The target is a TLDc domain-containing protein from the whitefish genus Coregonus, and the chain used here may be only one domain of it. TLDc proteins are best known for links to protection against oxidative stress. The binder is a nanobody of 118 residues. Both the complexes and the shifts in binding described below come from a computer model that judges predicted interfaces; nothing here has been measured.

Target sequence: MGGMDCSTSTLTVIRDNYGQVFGAFCPTTLRISLSYYGTGHTFLFSFSPQLQVYEWKFSNSFFVKGSPDYLAFGGGGGLFGLWLDDGLIHGRSQRCDTFDNDVLSSSDDFLINDLEVWAIS
Starting nanobody: QVQLQESGGGLVQAGGSLRLSCAASGTIADFKAMGWYRQAPGKERELVAGISFLGGTAYADSVKSRFTISRDNAKNTVYLQMNSLKPEDTAVYYCAAARSGERGSNYWGQGTQVTVSS

Structure prediction before any mutation:
């Protein structure tokens, strides 16, 4: 997973196999890390099926995790707000403690039709 | 209290173009996402295009390459440039915005009719 320097914010936008559009904002570059990283400025968003923004609920600090096997935003209790596999083919979204988000897609599991990453400094 | 006002709709021939505008009033500091949605008779409202506060955009497949969403931060206005219009684009178009920290409290404009004749 590529990244910019540490002053760069990242916006990930996904369109799935149901036609829904959603994603995550991260105030830092996306990277592989042994632990969660990011800050409380991290949020999830959806343009469809609902127009919503899901910000930090101050419940934990599980903002971003970049495992070799997946990239995830939001966590707690074994659930991820937005989870993307290493091939960027399959994704999952569940309500997580970090953002108290709705499921971002029409289903907990989805296929990724398009993914864009915007680097913003 | 935020209000959204759409303009630019109307009747246009197939293949033509229209530019919709959505001017926001009141406080806009917390808008993280804004977008254009449409609803044709007998159909559910669907996303047309979205734009984040940082400029990232997304489009429905049916309008990709023909429509362009943009924003003018100085004017608190979001635009939808619609080119190569088809009769299937006929719908009421709504501007919408999601505020930071709000769920189920989206702001929606009243809608503007776009009619594309063949």
């Amino acid at each position: 997973m590529g990244g910019m320097d540490c002053s760069t914010s990242t916006l990930t936008v996904i369109r799935d196999n149901y036609g829904q559009v959603f994603g995550a904002f991260c105030p830092t570059t996306l990277r592989i890390s042994l632990s969660y990283y990011g800050t409380g400025h991290t949020f999830l968003f959806s343009f469809s099926p609902q127009l919503q923004v899901y910000e930090w609920k101050f419940s934990n600090s599980f903002f971003v995790k970049g495992s070799p096997d997946y990239l995830a935003f939001g966590g707690g209790g074994g659930l991820f707000g937005l989870w993307l596999d290493d091939g960027l083919i399959h994704g999952r979204s569940q309500r997580c403690d970090t953002f108290d988000n709705d499921v971002l897609s029409s289903s907990d599991d989805f296929l990724i039709n398009d993914l864009e990453v915007w680097a913003i400094s | 209290q935020v209000q959204l006002q759409e303009s630019g709709g109307g009747l246009v021939q197939a293949g033509g173009s229209l530019r919709l505008s959505c001017a926001a009033s009141g406080t806009i500091a917390d808008f993280k996402a804004m977008g254009w949605y449409r609803q044709a008779p007998g159909k559910e409202r669907e996303l047309v295009a979205g734009i984040s506060f940082l400029g990232g955009t997304a489009y429905a497949d049916s309008v990709k390459s023909r429509f362009t969403i943009s924003r003018d931060n100085a004017k608190n206005t979001v635009y939808l440039q619609m080119n190569s219009l088809k009769p299937e684009d006929t719908a009421v178009y709504y501007c919408a915005a999601a505020r930071s920290g709000e769920r189920g409290s989206n702001y929606w404009g009243q809608g503007t009719q776009v009619t594309v004749s063949s």

Residues are numbered sequentially along each chain, so the nanobody numbers are not from an antibody scheme. The target site is mostly a greasy face of β-strands, with Leu11, Val13, Val21, Phe25, Phe43, Phe45, Phe47, Val53, Trp118 and Ile120. Charged and polar residues surround it: Arg15 and Gln52 on strands, Glu55 and Lys57 on a loop that also carries Leu51. In the starting model, the binder's CDR1 and CDR2 lie over the greasy strands, while CDR3 reaches the loop and the acidic stretch around Asp100 and Asp102. Framework residues join in: the binder's Tyr37 hydrogen-bonds to the backbone of target Phe47, and its Asp61 forms a salt bridge with target Arg15.

The first variant changes serine 100 to glycine, in CDR3. The serine hydrogen-bonds to target Glu55. The S100G variant is predicted to bind more strongly, and it becomes the reference. Gly100 only grazes Val53 and Glu55, while the binder's Lys32 gains a salt bridge with Glu55. That new charge pairing may outweigh the lost hydrogen bond.

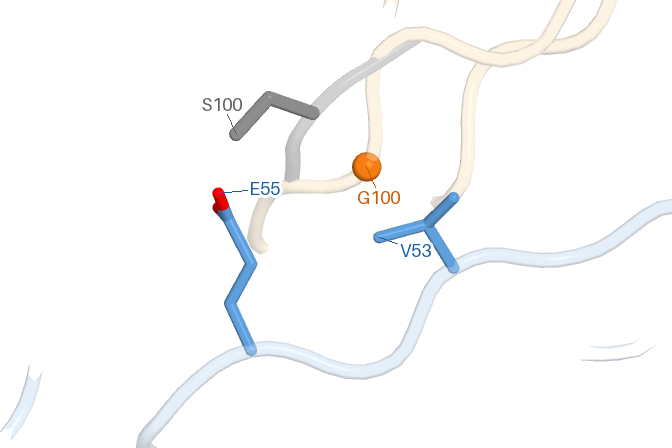
Serine 100 to glycine in the binder, old side chain gray and new residue orange, with target Val53 and Glu55 in blue. In every panel, a dashed line is a polar contact in that particular model; the text counts only contacts that most of the models share.

At the same position, the next variant changes glycine 100 to leucine. The glycine has only slight contact with target Val53 and Glu55. Predicted affinity following this change turns out much lower, so the reference stays. The model settles on no reliable placement for the variant, leaving no new contacts to read. A bulky side chain may simply not fit where glycine does.

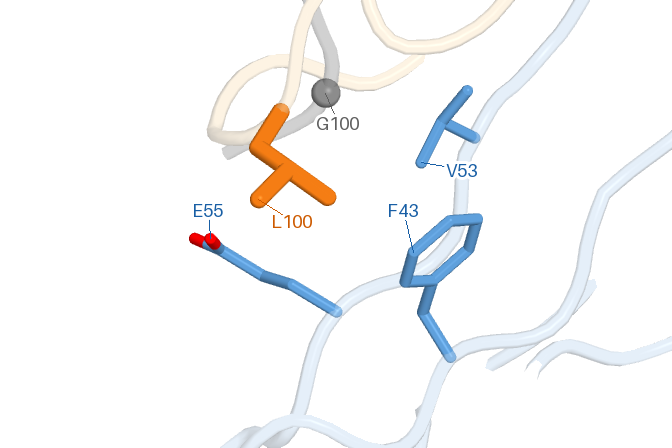
Glycine 100 to leucine in the binder, with target Phe43, Val53 and Glu55.

Two changes come together here: lysine 32 to arginine in CDR1 and alanine 97 to serine in CDR3. Lys32 lies against target Phe43 and Val53 and pairs with Glu55; Ala97 lightly touches target Leu51. The double change is expected to lower affinity for the target by a large margin, and the reference is kept. The complex is again not modelled with confidence. Arginine keeps the positive charge, so charge loss is not the explanation, and the pair cannot be separated.

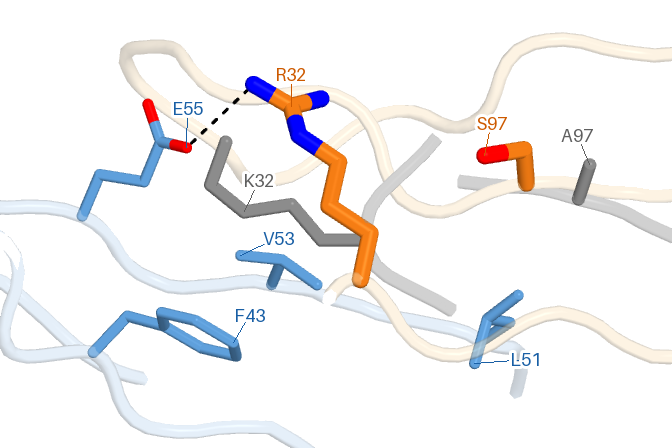
Lysine 32 to arginine and alanine 97 to serine in the binder, with target Phe43, Leu51, Val53 and Glu55.

In CDR2, glycine 56 is changed to leucine. The glycine just brushes target Leu11 and Trp118. Of the two, the better predicted binder is the reference, by a plain margin, so glycine stays. Leu56 does rest against Leu11, Val13 and Trp118, but the binder's Ser52 loses its contact with Leu11. The added greasy contact is evidently not enough, and the contacts do not fully say why.

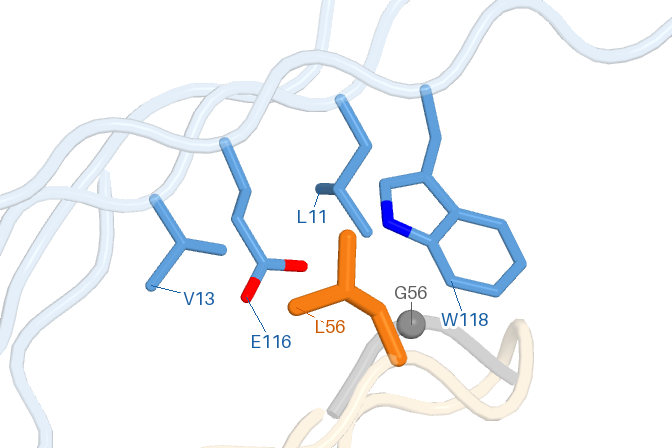
Glycine 56 to leucine in the binder, with target Leu11, Val13, Glu116 and Trp118.

The same glycine 56 is now changed to isoleucine, starting from the same light touch on target Leu11 and Trp118. The predicted binding call is improved relative to the reference, and isoleucine is carried forward. Ile56 lies against Leu11 and Trp118. Ser52 loses Leu11 here too, but the binder's Tyr37 gains contact with target Leu51 and its Leu47 with target Ser48. Since leucine and isoleucine are equally greasy, the difference probably lies in shape.

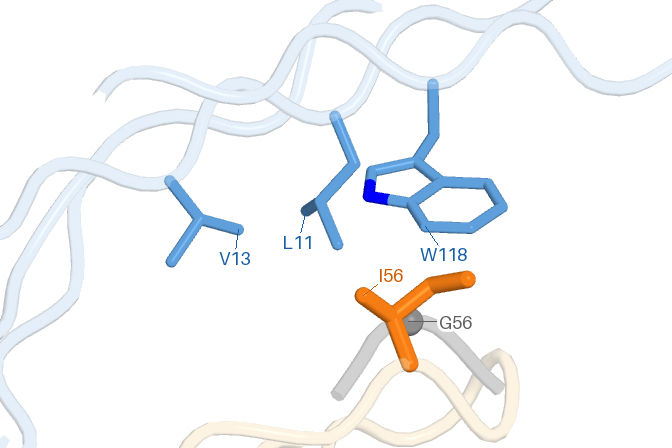
Glycine 56 to isoleucine in the binder, with target Leu11, Val13 and Trp118.

Another pair in CDR2 follows: isoleucine 51 to leucine and phenylalanine 53 to arginine. Ile51 barely meets target Phe47, whereas Phe53 sits against target Phe25 and Phe43. The double variant is predicted to bind far less strongly, and the reference is unchanged. No trustworthy pose emerges. Placing a charged side chain among phenylalanines is a likely cause, although the change at 51 is not ruled out.

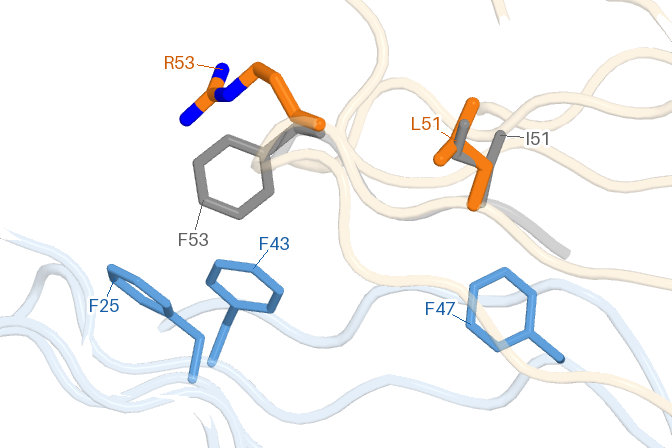
Phenylalanine 53 to arginine and isoleucine 51 to leucine in the binder, with target Phe25, Phe43 and Phe47.

Back in CDR3, arginine 103 is changed to lysine. The arginine forms salt bridges with target Asp100 and Asp102 and hydrogen-bonds to the backbone of Asp100. Predicted affinity following the change turns out higher, and lysine joins the reference. Yet Lys103 makes no lasting contact with the target, and the binder's Ala98 also loses its contact with Gln52. The contacts do not explain this gain; they suggest only that the arginine's salt bridges are not essential.

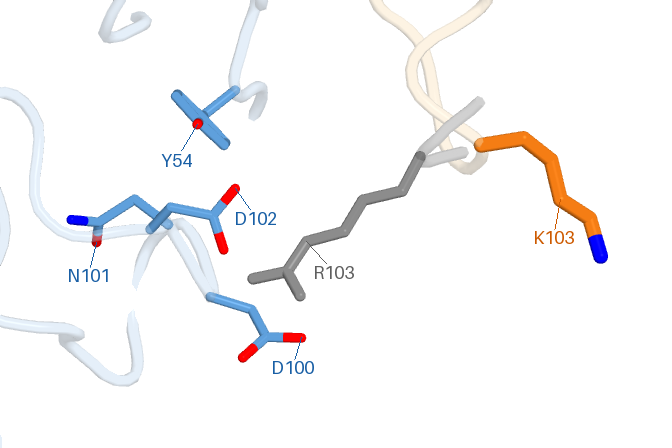
Arginine 103 to lysine in the binder, with target Tyr54, Asp100, Asn101 and Asp102.

The next variant combines glutamate 102 to proline with asparagine 106 to threonine, both in CDR3. Glu102 hydrogen-bonds through its backbone to target Lys57, and the Asn106 side chain hydrogen-bonds to the backbone of target Leu51. The pair is expected to leave affinity for the target intact, and neither change is kept. Pro102 only skims Lys57, while Thr106 keeps the bond to Leu51 and adds greasy contact with it. A loss and a gain may be cancelling out.

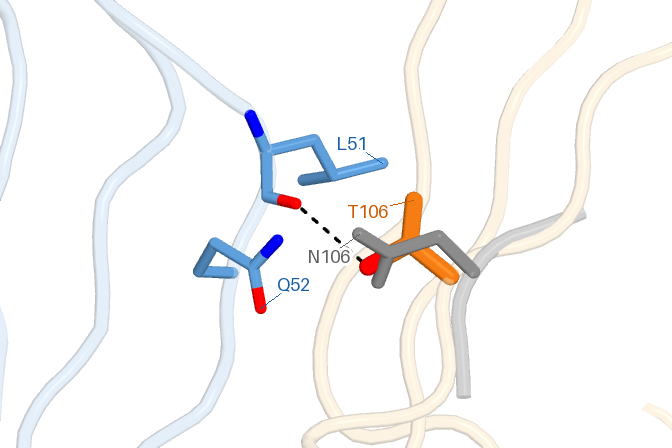
Asparagine 106 to threonine in the binder, with target Leu51 and Gln52.

Asparagine 106 to threonine returns, now with alanine 33 to valine in CDR1. Ala33 touches target Phe47, and Asn106 hydrogen-bonds to the backbone of Leu51 as before. Of the two, the better predicted binder is the variant, and both changes are carried forward. Val33 reaches Phe45, Phe47 and Leu51, Thr106 again both bonds to and touches Leu51, and the binder's Ala98 regains Gln52. Extra greasy surface against greasy target residues is a plausible reason, but the two changes share the credit.

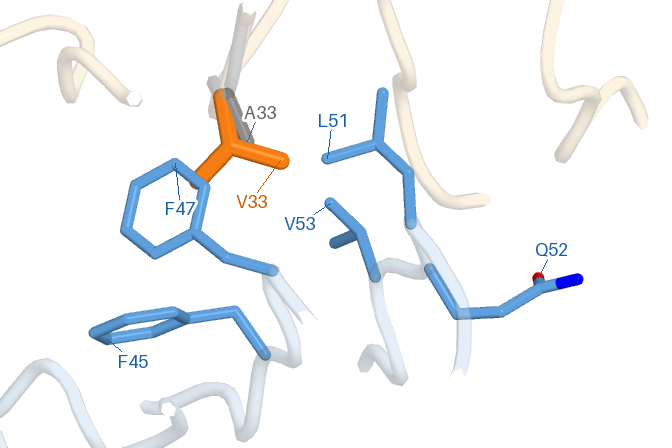
Alanine 33 to valine in the binder, with target Phe45, Phe47, Leu51, Gln52 and Val53.

Arginine 99 in CDR3, which makes only marginal contact with target Val53, is changed to glutamate. The predicted binding call is heavily weakened relative to the reference, and arginine stays. Glu99 meets Val53 just as lightly, so its own contacts do not account for the drop. Elsewhere, Tyr37 loses target Leu51, and the binder's Lys103 now lies near target Arg95, a like charge. Reversing the charge at 99 may disturb the wider fit.

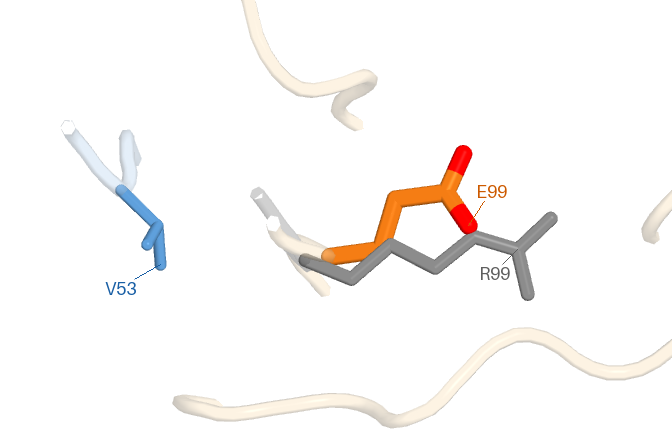
Arginine 99 to glutamate in the binder, with target Val53.

Isoleucine 56, which rests against target Leu11 and Trp118, is changed to valine. The I56V variant is predicted to bind about as strongly, and isoleucine is retained. Val56 keeps both contacts, though Tyr37 loses Leu51. Valine is similar in shape and only slightly smaller, which may be why little changes.

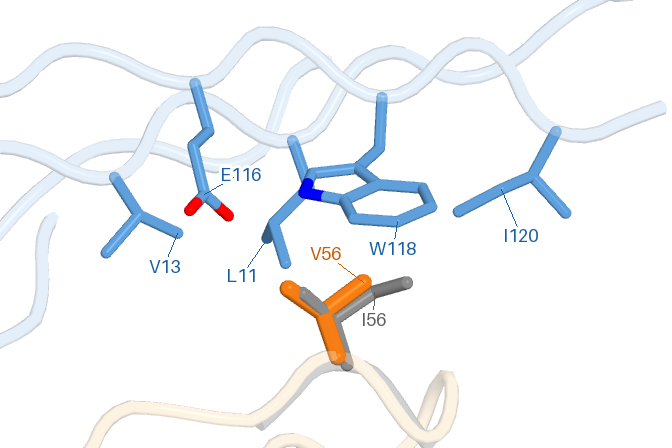
Isoleucine 56 to valine in the binder, with target Leu11, Val13, Glu116, Trp118 and Ile120.

Two more CDR2 changes are made together: serine 52 to threonine and alanine 58 to valine. Ser52 faintly touches target Leu11 and Phe47, and Ala58 does the same with Val21. Predicted affinity following the pair turns out higher, and both enter the reference. Thr52 now sits firmly against Leu11 and Phe47, Val58 against Val21 and Phe47, and the backbone of Glu102 hydrogen-bonds to target Lys57. The added methyl groups probably help cover the greasy strands, with no way to divide the credit.

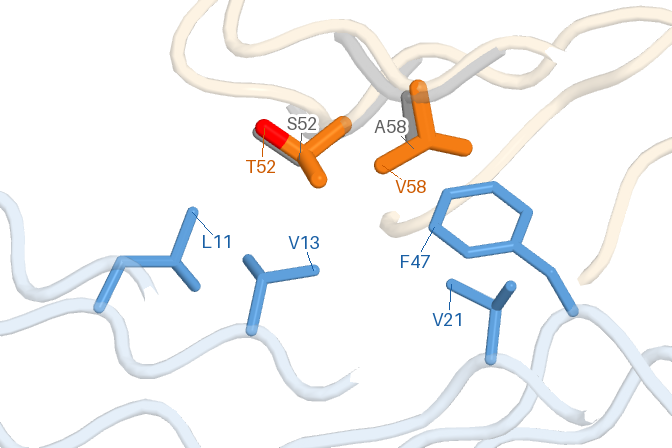
Alanine 58 to valine and serine 52 to threonine in the binder, with target Leu11, Val13, Val21 and Phe47.

Glycine 101 in CDR3 is changed to lysine. The glycine's backbone hydrogen-bonds to target Glu55 and Lys57. The change is expected to leave affinity for the target intact, and glycine stays. Lys101 makes only passing contact with Glu55, and the Glu102 backbone bond to Lys57 disappears. Attraction between lysine and glutamate might compensate, though no salt bridge is modelled.

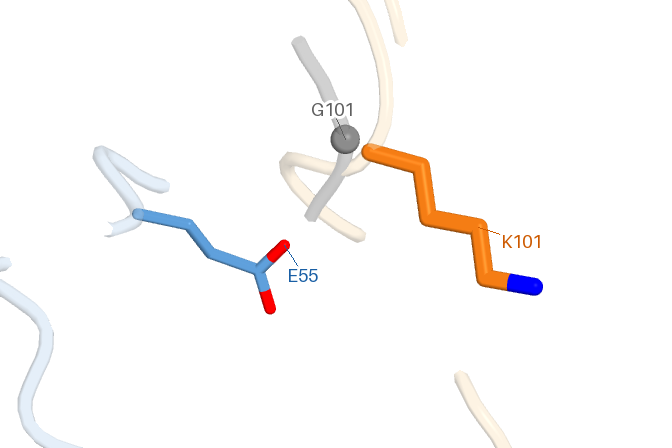
Glycine 101 to lysine in the binder, with target Glu55.

Valine 33, lying against target Phe45, Phe47 and Leu51, is changed to isoleucine. Of the two, neither is predicted to be the better binder, so valine remains. Ile33 keeps those contacts and adds Val53, while the binder's Trp108 gains Leu51. Valine may already cover this patch well enough.

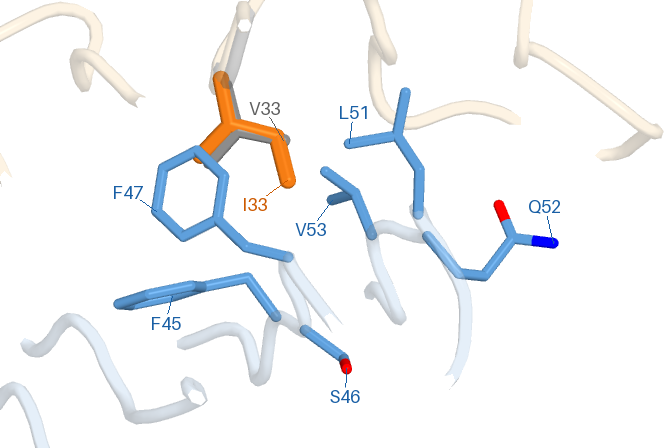
Valine 33 to isoleucine in the binder, with target Phe45, Ser46, Phe47, Leu51, Gln52 and Val53.

Lysine 103, with no steady contact on the target, is changed to glutamine. The predicted binding call is unchanged relative to the reference, and lysine is kept. Gln103 finds no steady contact either, so a positive charge here seems dispensable.

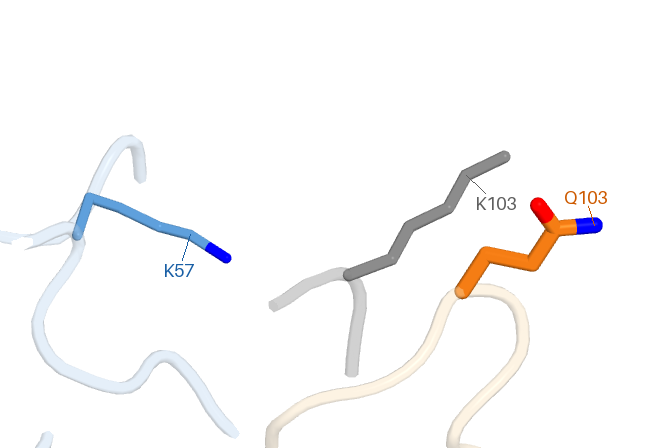
Lysine 103 to glutamine in the binder, with target Lys57.

Leucine 54 in CDR2, set against target Phe25 and Ile120, is changed to isoleucine. The L54I variant is predicted to bind about as strongly, and leucine stays. Ile54 keeps Ile120 but trades Phe25 for Leu11, and the Glu102 backbone bond to Lys57 is lost. One greasy contact replacing another may explain the even result.

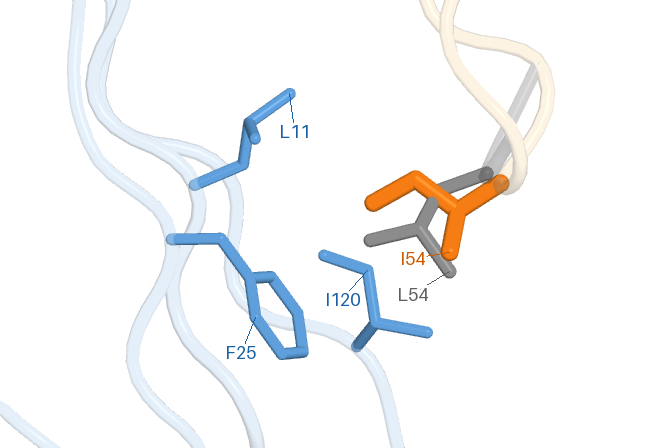
Leucine 54 to isoleucine in the binder, with target Leu11, Phe25 and Ile120.

The best design overall is therefore the variant that brought in Thr52 and Val58. It also carries Val33, Ile56, Gly100, Lys103 and Thr106, and it is predicted to bind far better than the starting nanobody.

Final nanobody: QVQLQESGGGLVQAGGSLRLSCAASGTIADFKVMGWYRQAPGKERELVAGITFLGITVYADSVKSRFTISRDNAKNTVYLQMNSLKPEDTAVYYCAAARGGEKGSTYWGQGTQVTVSS

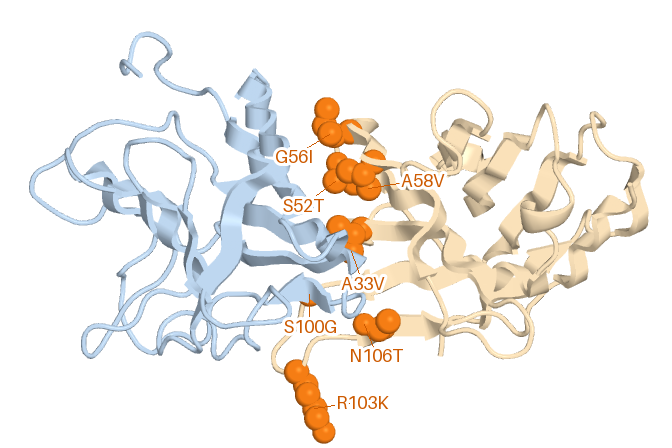
The whole final complex, target pale blue and binder pale orange, with the side chains that differ from the start shown as orange spheres.

What the predictions favor for this target is a binder that covers its greasy strands with snugly shaped, mostly nonpolar side chains. Binder positions 33, 52, 54, 56 and 58 carry much of this. Valine or isoleucine serves at 33 and 56, and leucine or isoleucine at 54; leucine at 56 is predicted to be worse, so greasiness alone is not enough. Threonine at 52 and valine at 58 look favorable, but only as a pair. Phe53 is best left aromatic, since the variant with arginine there is predicted to fare far worse, albeit alongside a second change.

Around that core, Tyr37 and Leu47 touch the target's strands and Asp61 pairs with Arg15; none of these was varied, so their value is inferred from contacts alone. Lys32 also deserves caution, as its only replacement came with another change and a large predicted loss.

In CDR3, position 100 favors glycine over serine and strongly disfavors leucine. Threonine at 106 combines a hydrogen bond to the backbone of Leu51 with greasy contact, though its own contribution is never isolated. Position 101 tolerates lysine, and 103 accepts lysine or glutamine, with arginine predicted to be weaker than lysine despite its salt bridges. The clearest things to avoid are bulk at 100 and a negative charge at 99.